Mutating a nanobody against the molecular chaperone DnaJ

The surface that the nanobody covered on DnaJ from Lachnospiraceae combined strands, helices and a loop. The strands offered aromatic, aliphatic and lysine side chains, while the helices displayed aromatic rings, acidic groups, a methionine and an arginine. The sequence used may represent just one domain of the chaperone.

Target sequence: MGKCFWCEGTGKFKKPRDEKKYSELFDRYDAPGTLTMGECRKRALKEVGYDLVKCEHCNGTGIQKD

Starting nanobody (VHH) sequence: QVQLQESGGGLVQPGGSLRLSCAASGSTSNIQRMGWYRQAPGKQREQVATISIEGSPYYADSVKGRFTISRDNAKNTVYLQMNSLKPEDTAVYYCNARIRLRYGFYGQSWGQGTQVTVSS

Predicted starting complex, target first:
Amino acid sequence: MGKCFWCEGTGKFKKPRDEKKYSELFDRYDAPGTLTMGECRKRALKEVGYDLVKCEHCNGTGIQKD
Amino acid sequence: QVQLQESGGGLVQPGGSLRLSCAASGSTSNIQRMGWYRQAPGKQREQVATISIEGSPYYADSVKGRFTISRDNAKNTVYLQMNSLKPEDTAVYYCNARIRLRYGFYGQSWGQGTQVTVSS
């Protein structure tokens, strides 16, 4: 069993504090087509900030379910 | 769960025009942005034009002023009007849909591709 893919082993999701602004920033970073979607998300989250919410995919354990 | 069907590719002379269509079906309610990418042999896939559900377009610098993307919301279809075509535009053109998931995650769906060839 490995780390939960969705929360990267932390048991929590990063929920954008401002989903509309997050989407606008994500689009800005994604527009050139040179970044992965994961990198676009990382940069957008850094700018708008996020709250941690329990990862429903692993029920907060951080461990990938079978 | 989103299927994309492209059409409209073909062979055209330099300076000519083509219009590509991409129809989305399936679970289309969470589509946030649709658009076109292209890939020429031996090159990386590159973004050509995209349009949001609200109608905001983006164009790569190489196609600005020549290509126009549009969306028919009622048909979940996007179009790419390609004018003043150049040999450099030769590529397989792929439709893409970005699908909103939860907490700022996105999924993607890709079409099968349609060939555009610009040659004398």

Residues were numbered sequentially along each chain, without an antibody numbering scheme. All structures and binding effects were model predictions, and experiments might show something different.

At the start, the binder's CDR3 loop made most of the contacts, reaching from target F13 to F26 and D30. CDR1 met target S23 and D27, while CDR2 and the framework touched A31. Each design was made from the best sequence so far, called the parent sequence, and compared with it.

The first design combined Y58->H in CDR2 with G104->R in CDR3, and the pair was expected to hurt binding. Binder Y58 had rested on target A31 and hydrogen-bonded to its backbone, while the backbone of G104 had bonded to target Y22 and R41. The variant could not be placed reliably, so its contacts were unknown. A long, positive side chain beside R41 may have brought crowding and repulsion. The parent sequence was kept.

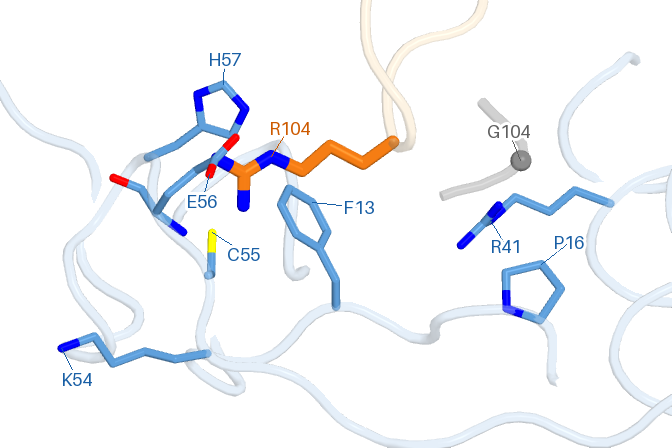
G104->R laid onto the parent's pose near target F13, P16 and R41, with the old residue gray, the new side chain orange and target residues blue. The close-ups each come from a single predicted structure, whose polar contacts are dashed; a bond that most other predictions lack is treated as absent in the text.

Next came Y58->R with Y103->K, also predicted to hurt. The ring of binder Y103 in CDR3 had lain against target F13, K15 and V53, and its backbone had bonded to R41. Lysine would replace that broad face with a flexible chain and bring a positive charge near K15. With no dependable pose and two mutations, the cause stayed uncertain.

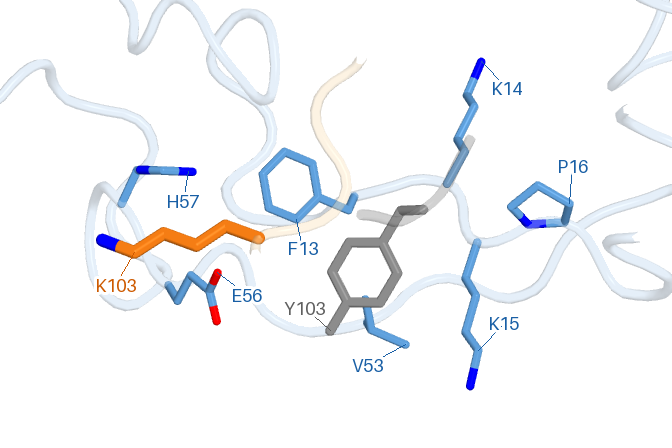
Y103->K overlaid on the parent's pose, near target F13, K15 and V53.

Y58->F and Y103->M together were expected to hurt as well. Both were hydrophobic, but phenylalanine lacked the hydroxyl available for bonding to target A31, and methionine lacked a ring to lay against F13. Either loss could have mattered, as the model settled on no clear arrangement.

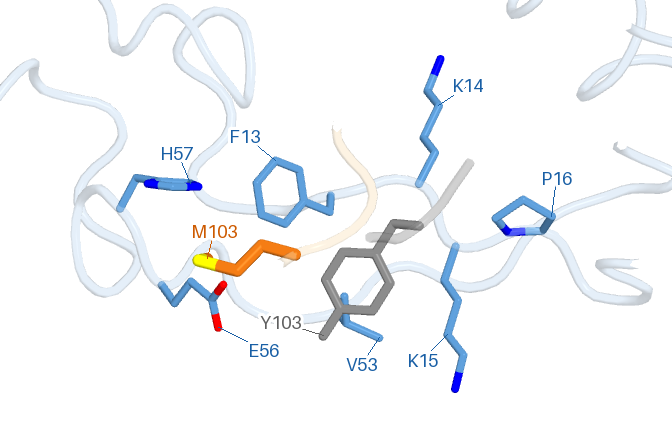
Y103->M superimposed on the parent's pose, beside target F13, K15 and V53.

For F105->L with Y106->R, the prediction was weaker binding. Binder F105 had packed against target F13 and R41, while Y106 had touched F26 and hydrogen-bonded to S23. Removing two adjacent CDR3 rings probably cost packing surface, although no trustworthy pose emerged to show it.

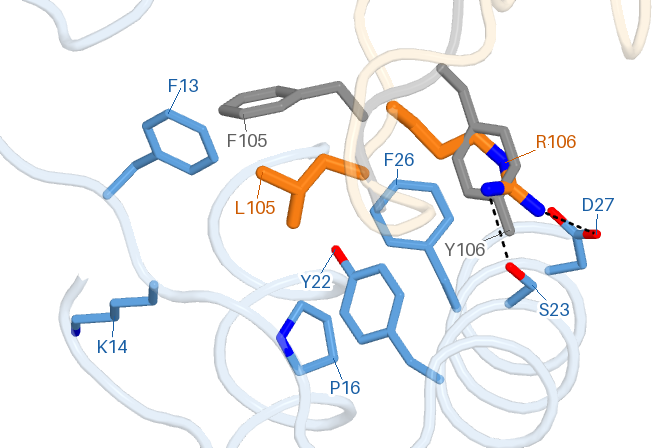
F105->L and Y106->R with target F13, Y22, S23 and F26.

A design carrying Y103->L and G104->N was likewise expected to hurt, and its position on the target was unresolved. Leucine offered target F13 a smaller surface than tyrosine had. Asparagine added a side chain where the binder's backbone had approached Y22 and R41 closely.

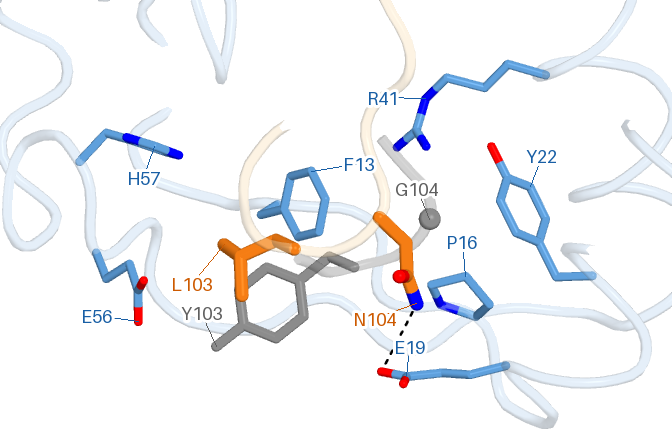
Y103->L and G104->N with target F13, Y22 and R41.

The single mutation Y106->Q was predicted to hurt. Glutamine could in principle still hydrogen-bond to target S23, but it had no ring to set against F26. Although the new pose was uncertain, this result suggested that polar bonding ability alone could not replace the tyrosine. The starting sequence remained the parent.

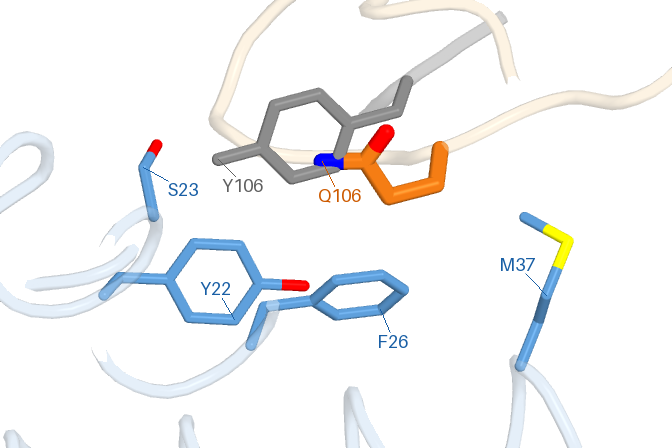
Y106->Q near target Y22, S23, F26 and M37.

Q108->E, further along CDR3, was expected to help. The two side chains have similar shapes, and both packed on target M37. Elsewhere, binder R33 gained contact with target A31, Q47 bonded to the backbone of P32, and Y103 bonded to E56, while binder R98 lost its packing on F26 and its salt bridge to D27. The new charge had no evident partner, so the local contact did not explain the gain. This design became the parent sequence.

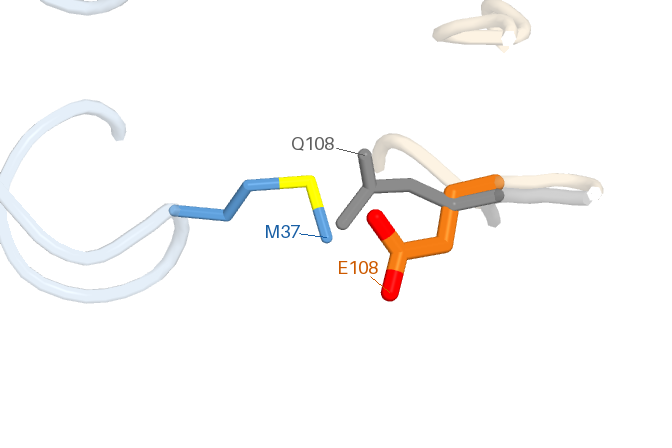
Q108->E beside target M37.

Adding E54->K in CDR2 and G107->T in CDR3 was predicted to help further. Binder position 54 made no lasting contact with either side chain, and T107 only grazed target M37, where glycine had made no stable contact. Binder R33 moved its salt bridge from target D27 to D30, and framework Y37 bonded to the backbone of G33. The Q47 bond to target A31 and the R102 salt bridge to E56 disappeared. The benefit may have been indirect, through charge or loop shape, and could not be assigned to either mutation. Both were carried forward.

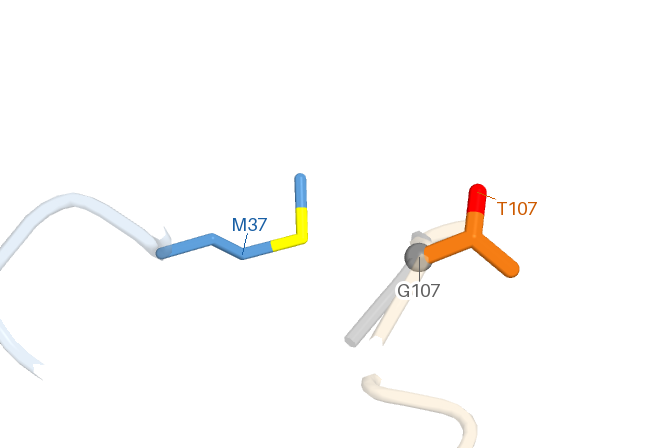
G107->T near target M37, with the previous binder laid onto the new pose.

On this parent, Y58->H with Y106->D was expected to hurt. Binder H58 preserved the packing on target A31 and P32 and added a bond to the A31 backbone. Y106 had by now been packing on target F26 and M37 and bonding to D27, but aspartate retained only the F26 contact. Binder Y37 also lost its packing on G33. A short, negative side chain near the acidic helix seemed the likelier liability.

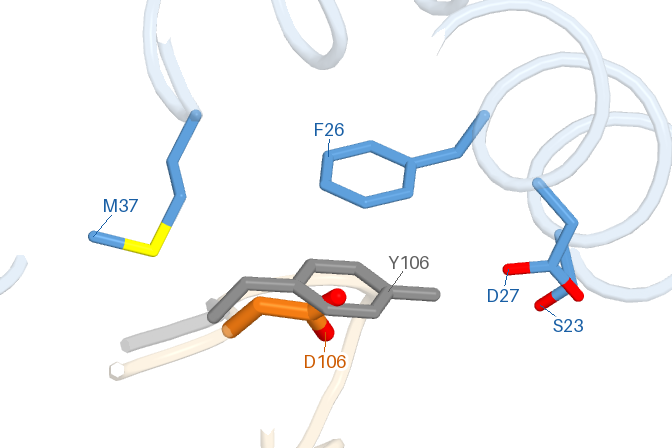
Y106->D among target S23, F26, D27 and M37.

R98->E with Y106->W was predicted to hurt severely, and gave no reliable pose. Binder R98 had packed on target D30 and M37 and formed a salt bridge with D30, so glutamate could have turned attraction into repulsion. Tryptophan kept an aromatic surface at 106 but changed its size and bonding geometry.

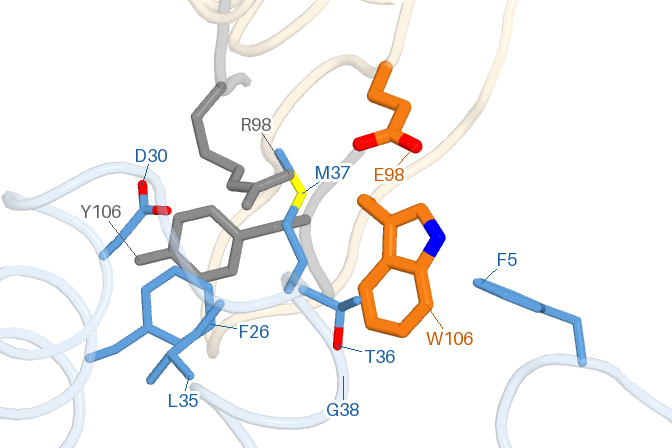
R98->E and Y106->W with target F26, D30 and M37.

Pairing Y58->W with G104->L was also expected to hurt greatly. Both added bulk, one against target A31 and P32, the other where the binder's backbone met Y22 and R41. Crowding was plausible, but the model could not dock the variant with confidence.

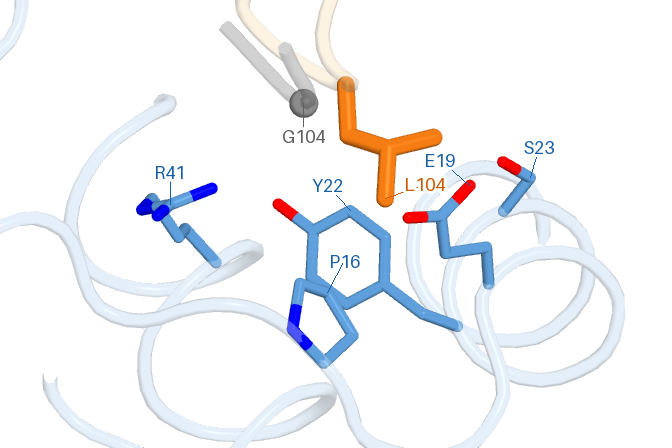
G104->L near target P16, E19, Y22 and R41.

Y106->F and T107->D produced another large predicted loss, without a well-defined pose. Phenylalanine kept the ring that had met target F26 and M37 but lacked the hydroxyl for D27. Aspartate put a charge beside nonpolar M37 and next to the binder's own E108. Their effects could not be separated.

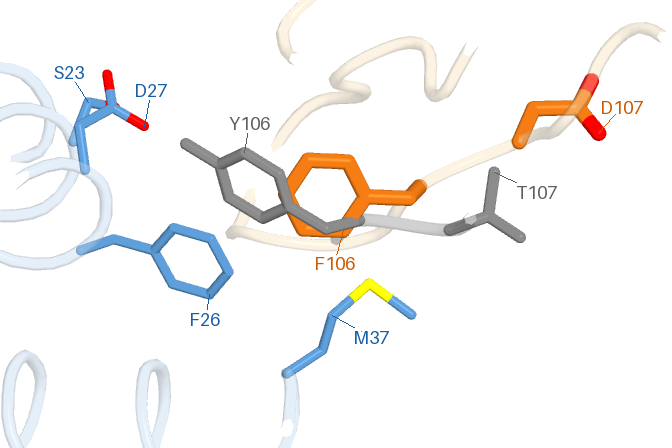
Y106->F and T107->D with target F26, D27 and M37.

The double mutation Y58->F and Y103->F was expected to hurt badly. In the parent, binder Y58 had packed on target A31 and P32, and Y103 on F13 and H57. Only the hydroxyls were removed, yet the pose became uncertain. The parent's packing contacts did not explain so large an effect.

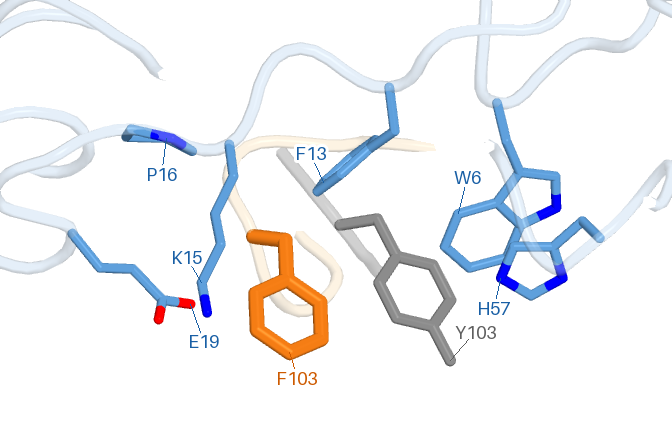
Y103->F near target F13, K15 and H57.

R98->W together with F105->Y was expected to help. Binder W98 gave up arginine's contacts with target D30, including the salt bridge, but kept packing on M37, a good partner for a broad ring. Y105 lost phenylalanine's contact with target W6, retained F13 and R41, and added a hydrogen bond to the K14 backbone, as its hydroxyl allowed. The pose shifted: binder Q32 now packed on target F26 and bonded to D27 and D30, while binder Y37 and Q47 released their contacts with G33 and P32. Neither mutation was tested alone, and both entered the parent sequence.

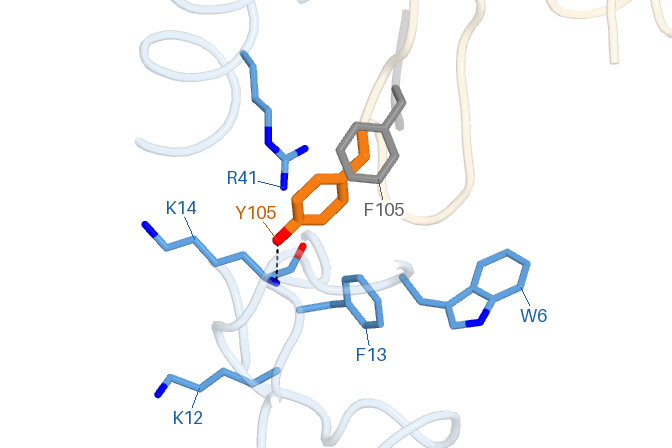
F105->Y with target W6, F13, K14 and R41.

G104->D alone was predicted to hurt severely. Glycine's backbone bonds to target Y22 and R41 gave way to hydrogen bonds with the K14 backbone, packing on K14, R41 and L45, and a salt bridge to R41. Binder W98 and R100 also gained contacts. However, binder Y103 lost its backbone bond to R41, and Y105 lost its hold on K14 and R41. Accommodating a side chain apparently disrupted the neighbors, a cost that even a complementary charge did not repay.

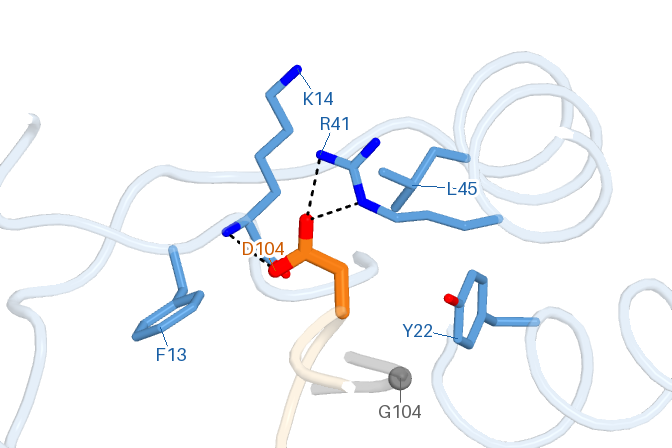
G104->D among target K14, Y22, R41 and L45.

Combining W98->H with G104->D was again expected to hurt greatly. The smaller histidine still packed on target M37, while D104 made the same new contacts, with the same losses at binder Y103 and Y105. Aspartate was probably enough to account for the result, and the parent sequence stood.

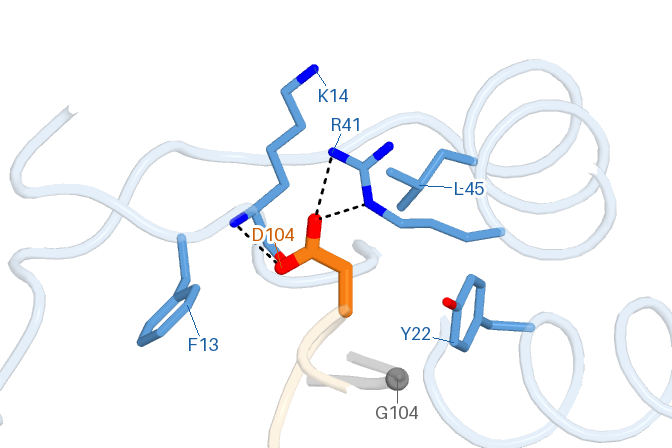
G104->D, in the design with W98->H, near target K14, Y22 and R41.

The best design therefore carried E54->K, R98->W, F105->Y, G107->T and Q108->E. It was predicted to bind far better than the starting nanobody, with moderate confidence in the modelled interface.

Final sequence: QVQLQESGGGLVQPGGSLRLSCAASGSTSNIQRMGWYRQAPGKQREQVATISIKGSPYYADSVKGRFTISRDNAKNTVYLQMNSLKPEDTAVYYCNAWIRLRYGYYTESWGQGTQVTVSS

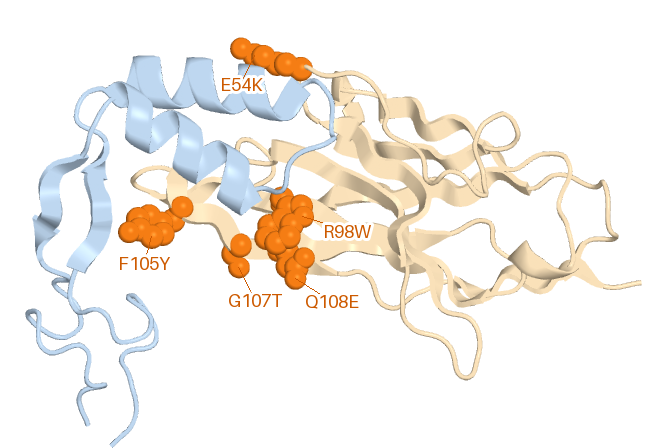
The final complex, with the target pale blue, the binder pale orange and side chains that differ from the start as orange spheres.

For this target, the predictions favored an aromatic CDR3 built around a glycine. Binder Y103 covered target F13, K15 and V53, G104 let the backbone reach Y22 and R41, and Y105 packed on F13 and R41 while bonding to the K14 backbone. Y106 ended against target M37, G38 and R41, with W98 also on M37. In CDR1, polar Q32 and positive R33 suited the acidic patch of D27 and D30, and in CDR2, Y58 lay on target G33 and T34. The predictions also favored E108 and the K54 and T107 pair, for less clear reasons.

They disfavored every side chain tried at binder position 104, every replacement of Y106, and designs that put acidic residues at 98 or 107. Designs replacing Y58 or Y103 also fared worse, although those mutations were only tested in pairs. Above all, the predictions favored preserving the close backbone fit at target R41 over adding contacts that disturbed it.